Interviewer: The target is a blue (type 1) copper domain-containing protein from Pseudomonadota.

Its sequence: MTSNKFRSLPALGLAALLALSTSGSWAAGAHASGHGHADHQDHHASMETSYGKPGDAARVKRSIEVVMSDDMRFTPANIQVRRGETVRFLVRNAGQIRHEFSLGTKQELEEHYEQMKKFPDMVHDEPNKVSLEPGQQGEVIWQFTRSGKVDFACLHVGHYEAGMKGQVSVGK

The starting minibinder: MLSAEQIRRRFERLFGRLARHGLSGPALRAFLRQFSPESRRAMLAFVRREGPRSDNRAFYEEVERILEELQ

The two are predicted to dock like this:
Amino acid sequence: MTSNKFRSLPALGLAALLALSTSGSWAAGAHASGHGHADHQDHHASMETSYGKPGDAARVKRSIEVVMSDDMRFTPANIQVRRGETVRFLVRNAGQIRHEFSLGTKQELEEHYEQMKKFPDMVHDEPNKVSLEPGQQGEVIWQFTRSGKVDFACLHVGHYEAGMKGQVSVGK
Amino acid sequence: MLSAEQIRRRFERLFGRLARHGLSGPALRAFLRQFSPESRRAMLAFVRREGPRSDNRAFYEEVERILEELQ
């Protein structure tokens, strides 16, 4: 099973293929203008999942701060959103060790945690998660496309087992 | 900067959670290794003081042993 961290290889190739006639927007161009965080939208906007898809920053209507702490907690641990909403999670590590905010279904998070136990030094650059060093802040921008529950967790070894988990309730 | 009492209360909550969730063995070692040497020294002092008073003596003995090994 290959890593979930595919870099969208084929998408890159297309840009080269069309470069000359469509010039465009990729961005490429020239342009990679000032998007420190935007440079990856097109190439890393990956597949829709059962709990939604990477959100468009231009569609964000609100941000929610989520604090991670060394007592293995997220604050808040329960978050309510509406179906269709694009939310920016502003995630801050208030602890002295690494923590991670990772969205997913319970099953996906459990499966990923088993991989983390086998390969604890894996680095993931996926749009549904952010891994932060002590004192860092980062973000996850997500569109919740189905009502129901979406879990989040820290998958560092020991943290998930100690209950470092939370839930997003997606209402209608 | 946290006070000594604030640090002690954090360790009390943390180790209580780890014990309730049954963290042990290699996962517990990997977890404790994530902390700085200074933090681990403070944890060791805490565990040596509070372990004999705990209803979870076996857990605290395992934590103590691992922290001594990680020194």

Designer: All structures and outcomes here are computed predictions, so real binding may differ.

Interviewer: What does R17N/A30I/R49E in the binder do to affinity?

Designer: The prediction raises it, so this variant becomes the template. In helix 1, R17 hydrogen-bonds to the target backbone at D71, A162 and G163, but lies near the target's similarly charged R73. N17 keeps the A162 bond and packs there without that repulsion. In helix 2, I30 extends alanine's contact with target V157 to P120. Position 49 has no stable contact either way. Less repulsion and fuller packing may both help, but their effects can't be separated.

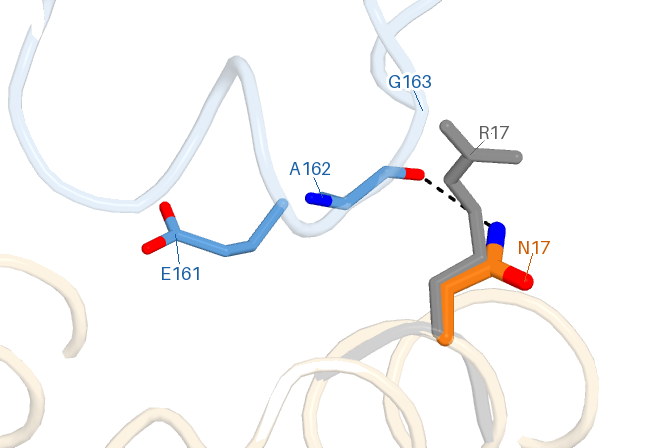
R17N near target E161, A162 and G163, with the old side chain overlaid in gray, the new one orange and the target blue. Here and below, any dashes link polar atoms that lie close in one sampled model; the description keeps to bonds found in a majority of the models.

Interviewer: Is binding stronger or weaker with N17T/L18K?

Designer: Much weaker, as modelled. Threonine loses asparagine's hydrogen bond and packing with target A162, and lysine gives up leucine's packing against target E161 and A162. Binder R13 and H21 also lose their backbone bonds to the target, suggesting that helix 1 loosens.

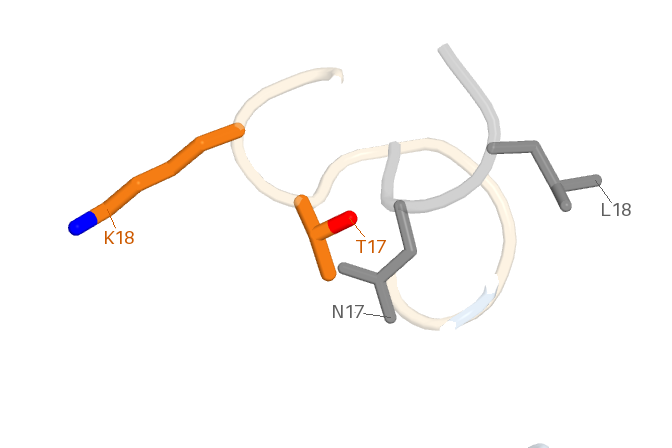
N17T/L18K, with the old binder overlaid on the new pose.

Interviewer: Would R10Y disrupt binding?

Designer: Yes, severely, according to the prediction. In the template, R10 on helix 1 packs against target D71 and forms a salt bridge with it. The variant can't be placed reliably on the target. Tyrosine lacks the positive charge for that bridge, which is a plausible cause.

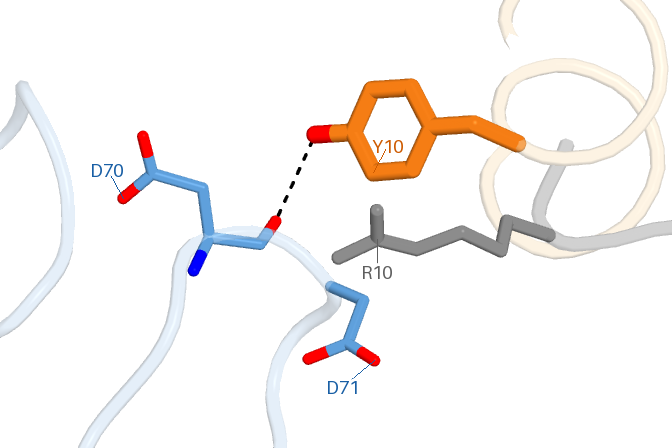
R10Y beside target D70 and D71.

Interviewer: How does N17F affect affinity?

Designer: Predicted affinity drops sharply. The ring rests against target A162 and G163 but can't make asparagine's hydrogen bond. Binder R13 also loses its bond to the target's D71 backbone and its packing on R73. The spot seems to suit a compact amide better than a bulky ring.

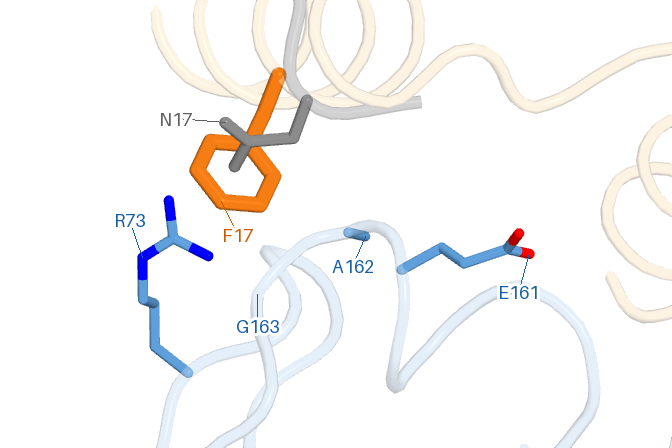
N17F among target R73, E161, A162 and G163.

Interviewer: Pick the word for binding with Q6T/H21A: stronger or weaker?

Designer: Neither; it's computed to be about equal, so the template stays. Position 6 has no lasting contact before or after. A21 still touches target E161 but lacks histidine's bond to its backbone, which suggests that bond is dispensable. Meanwhile, binder R13 trades its backbone bond with target D71 for a salt bridge.

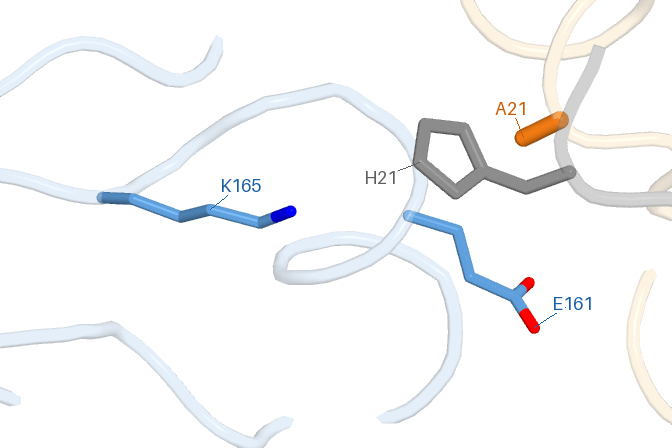
H21A near target E161 and K165.

Interviewer: Would H21Y/F35M interfere with binding?

Designer: Yes, binding is expected to suffer greatly. In the template, H21 bonds to target E161, and F35, in the loop after helix 2, lies against target M72 and I97. The variant has no dependable pose, so I can't tell whether the larger ring at 21 or the missing ring at 35 is responsible.

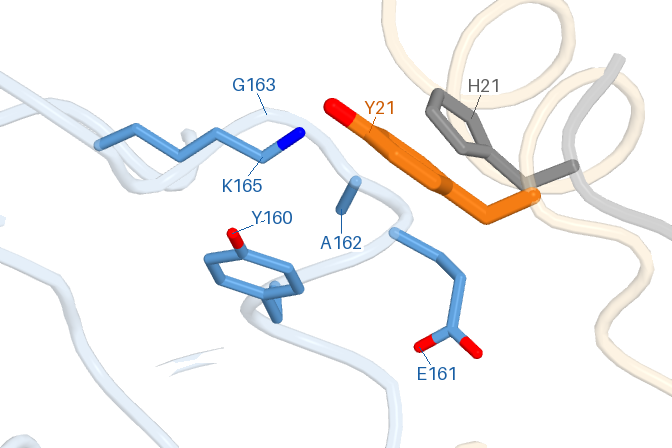
H21Y superimposed on the template's pose, near target Y160, E161, A162, G163 and K165.

Interviewer: And what does H21E do to affinity?

Designer: It raises predicted affinity, giving a new template. Glutamate keeps the packing against target E161 without the backbone bond, and binder L23 gains contact with target G158. The contacts don't really explain the gain, particularly with two acidic residues now together. The target's nearby K165 might favor a negative charge, but no salt bridge appears.

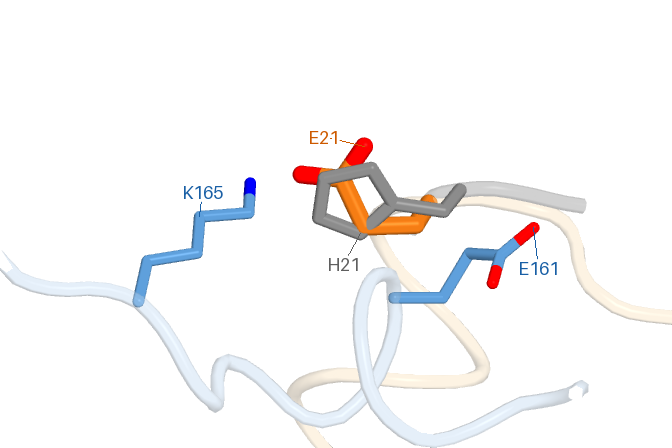
H21E beside target E161 and K165.

Interviewer: Stronger or weaker binding for L14I/L18S?

Designer: Stronger in the prediction, and both mutations join the template. L14 only grazes target M72 and A162, whereas I14 settles against D71 and M72. Serine at 18 retains little of leucine's contact with target E161 and A162. Isoleucine branches closer to the backbone and may fit this surface better, though neither mutation is tested alone.

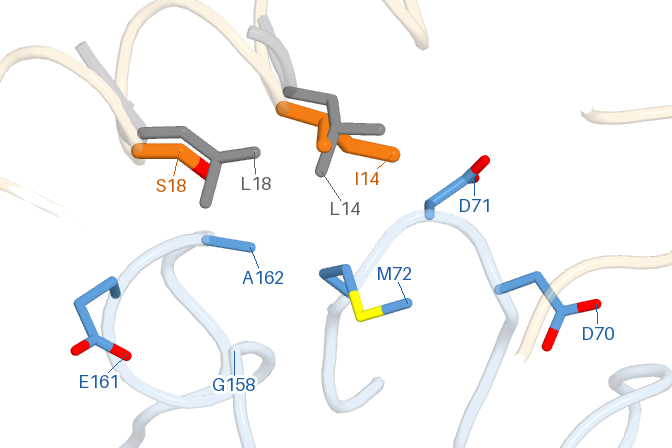
L14I/L18S with target D70, D71, M72, G158, E161 and A162.

Interviewer: Does L23Y disturb binding?

Designer: Yes, modelled binding is far weaker. Like leucine, tyrosine in this loop touches target G158 and E161, but binder N17 loses its hydrogen bond to target A162. Perhaps the larger side chain nudges helix 1 out of position.

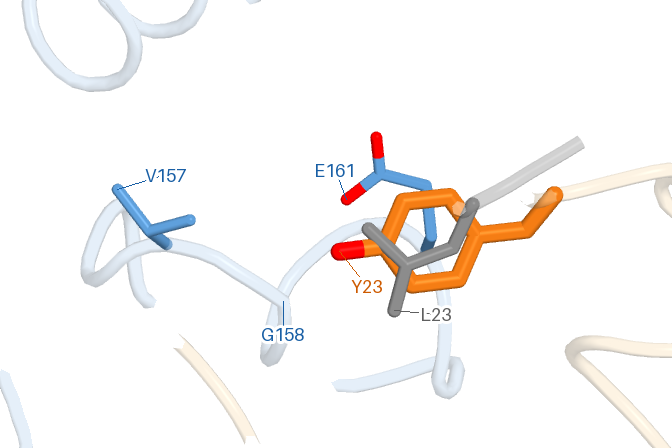
L23Y near target V157, G158 and E161.

Interviewer: What happens to affinity with R10A/Q34D/F35R?

Designer: It's predicted to fall steeply, and no reliable pose emerges. Alanine can't form the salt bridge with target D71. Q34, on helix 2, hydrogen-bonds to target H159 and the V157 backbone, and aspartate is shorter and lacks its donor group. Arginine at 35 brings charge where phenylalanine meets the target's nonpolar M72 and I97. Any of these could hurt.

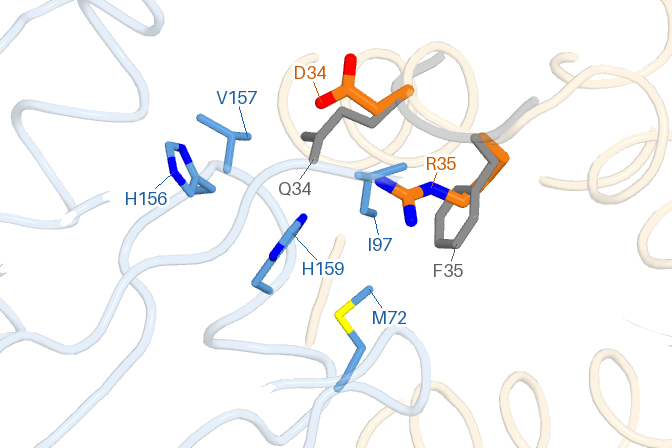
Q34D/F35R superimposed on the template's pose, with target M72, I97, H156, V157 and H159.

Interviewer: Which describes binding with R13I/I14L, stronger or weaker?

Designer: Weaker, by the prediction. R13 offers target D71 a salt bridge and a backbone hydrogen bond, and packs against target R73 despite their like charges. I13 holds no steady contact. Leucine at 14 again only brushes the target. Both changes probably loosen the hold around D71.

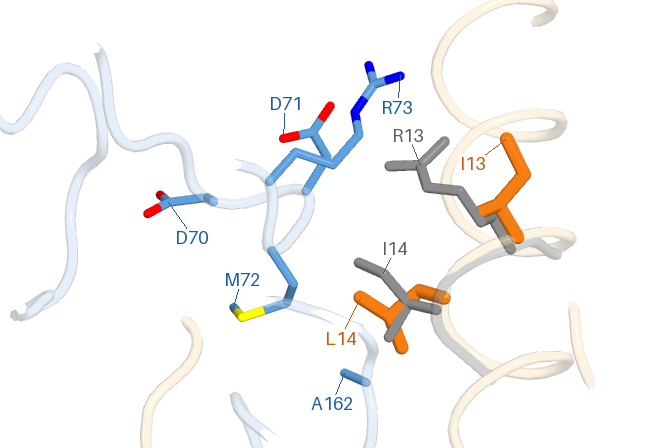
R13I/I14L near target D70, D71, M72, R73 and A162.

Interviewer: Would R10Y disrupt binding on the current template?

Designer: Yes, predicted binding is weaker, though the drop is smaller than before. This time tyrosine has a defined place against target D71, but the salt bridge is gone. Packing alone apparently can't replace the charge pairing.

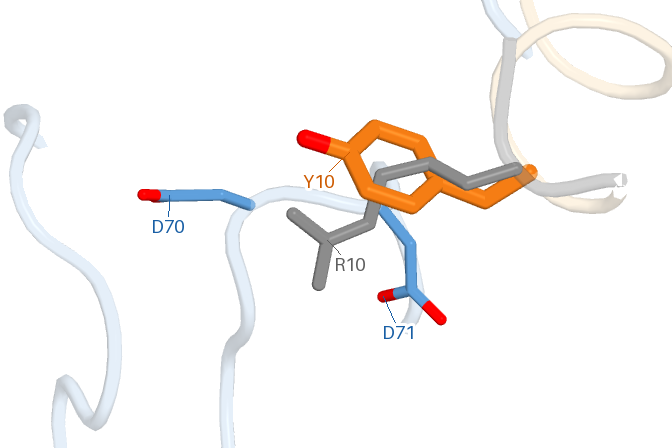
R10Y on this template, with target D70 and D71.

Interviewer: What does N17H/I30Y/F31V do to affinity?

Designer: It greatly reduces computed affinity and leaves the pose uncertain. In the template, F31 on helix 2 touches target M72, V157, G158, H159 and A162, a span valine is unlikely to cover. Histidine may also upset the bond to target A162, and tyrosine may crowd target P120 and V157. The individual effects are unresolved.

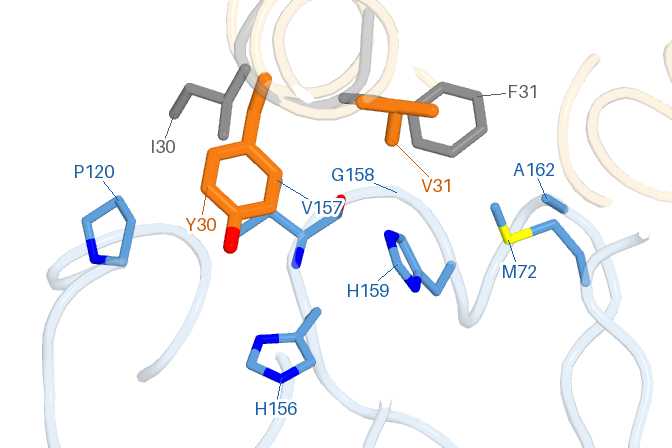
I30Y/F31V superimposed on the template's pose, with target residues including M72, P120, V157 and H159.

Interviewer: Does R10Y/E21R bind more strongly or more weakly?

Designer: Far more weakly in the prediction, with no trustworthy pose. Tyrosine again removes the charge that pairs with target D71, while arginine reverses the charge beside target E161. R10Y alone costs less on this template, so E21R seems to add harm, although opposite charges might be expected to attract.

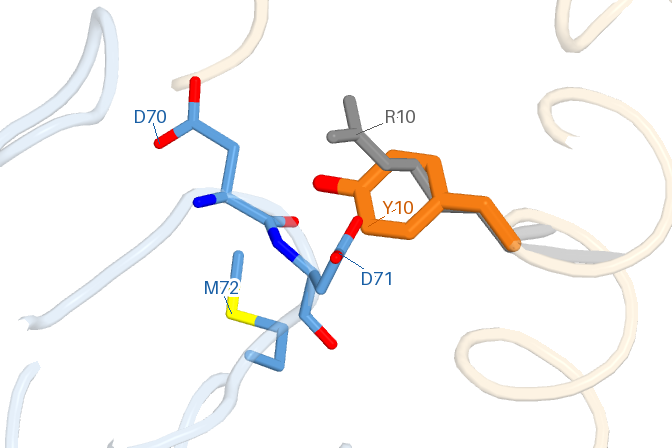
R10Y superimposed on the template's pose, near target D70, D71 and M72.

Interviewer: Would R10M/I14L/F31Y upset binding?

Designer: Yes, expected binding is much weaker, and the binder shifts. M10 loses the salt bridge to target D71, and residue 14 moves from target D71 and M72 to E161 and A162. Y31 keeps most of phenylalanine's contacts but loses target A162, as does binder N17. The missing charge may let helix 1 slide, though the added hydroxyl or the leucine could contribute.

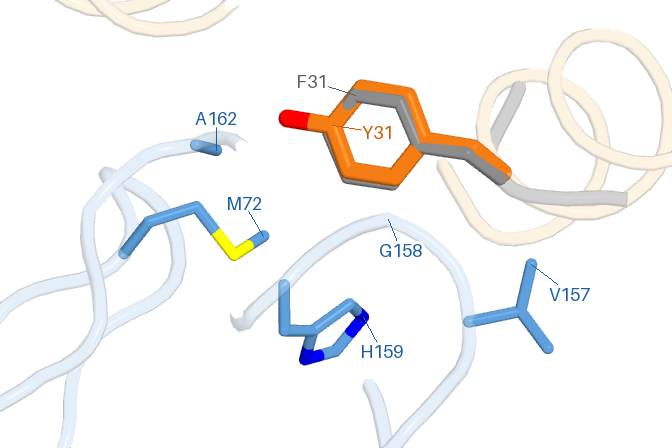
F31Y among target M72, V157, G158, H159 and A162.

Interviewer: How does affinity respond to R10L/Q34E/E64L?

Designer: Modelled affinity falls a long way. L10 touches target M72 instead of pairing with D71. E34 still bonds to target H159 and gains I97 packing and an R98 salt bridge, but loses the V157 backbone bond. Position 64, in helix 4, stays out of steady contact. Binder I14 loses its packing and N17 its hydrogen bond, so the new bridge apparently can't offset the wider losses.

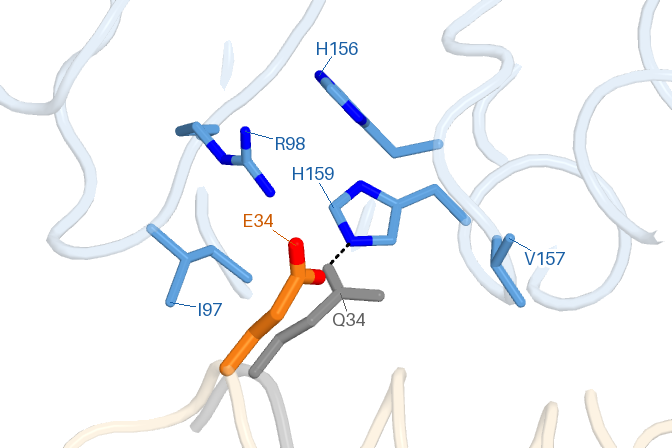
Q34E with target I97, R98, H156, V157 and H159.

Interviewer: Which design comes out best overall?

Designer: The one carrying L14I/R17N/L18S/H21E/A30I/R49E, which is predicted to bind far better than the start, with a confidently modelled interface.

Its sequence: MLSAEQIRRRFERIFGNSAREGLSGPALRIFLRQFSPESRRAMLAFVREEGPRSDNRAFYEEVERILEELQ

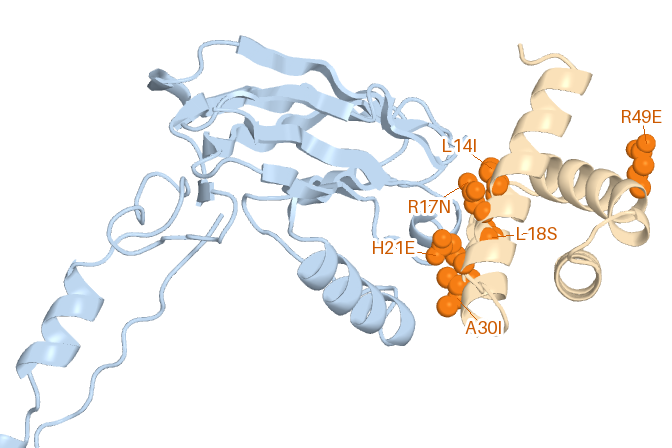
The whole final complex, with the target pale blue, the binder pale orange and side chains that differ from the start as orange spheres.

Interviewer: So what does this target want from a binder?

Designer: On helix 1, the predictions favor arginines at 10 and 13 to pair with target D71, isoleucine at 14 against target D71 and M72, and asparagine at 17 to bond to the target's A162 backbone. Serine is accommodated at 18. Glutamate is preferred at 21, for unclear reasons, and leucine suits loop position 23 beside target G158 and E161.

Around helix 2, they favor nonpolar side chains: I30 against target P120 and V157, F31 across the patch around target M72 and H159, and F35 against target M72 and I97. Binder Q34 adds an amide that bonds to target V157 and H159. These preferences are less certain, since those positions change only alongside others.

The clearest things to avoid, judging by single mutations, are aromatic replacements at 10, 17 and 23. Each can still touch the target, yet costs a salt bridge or a hydrogen bond to the target's backbone, and each lowers predicted affinity.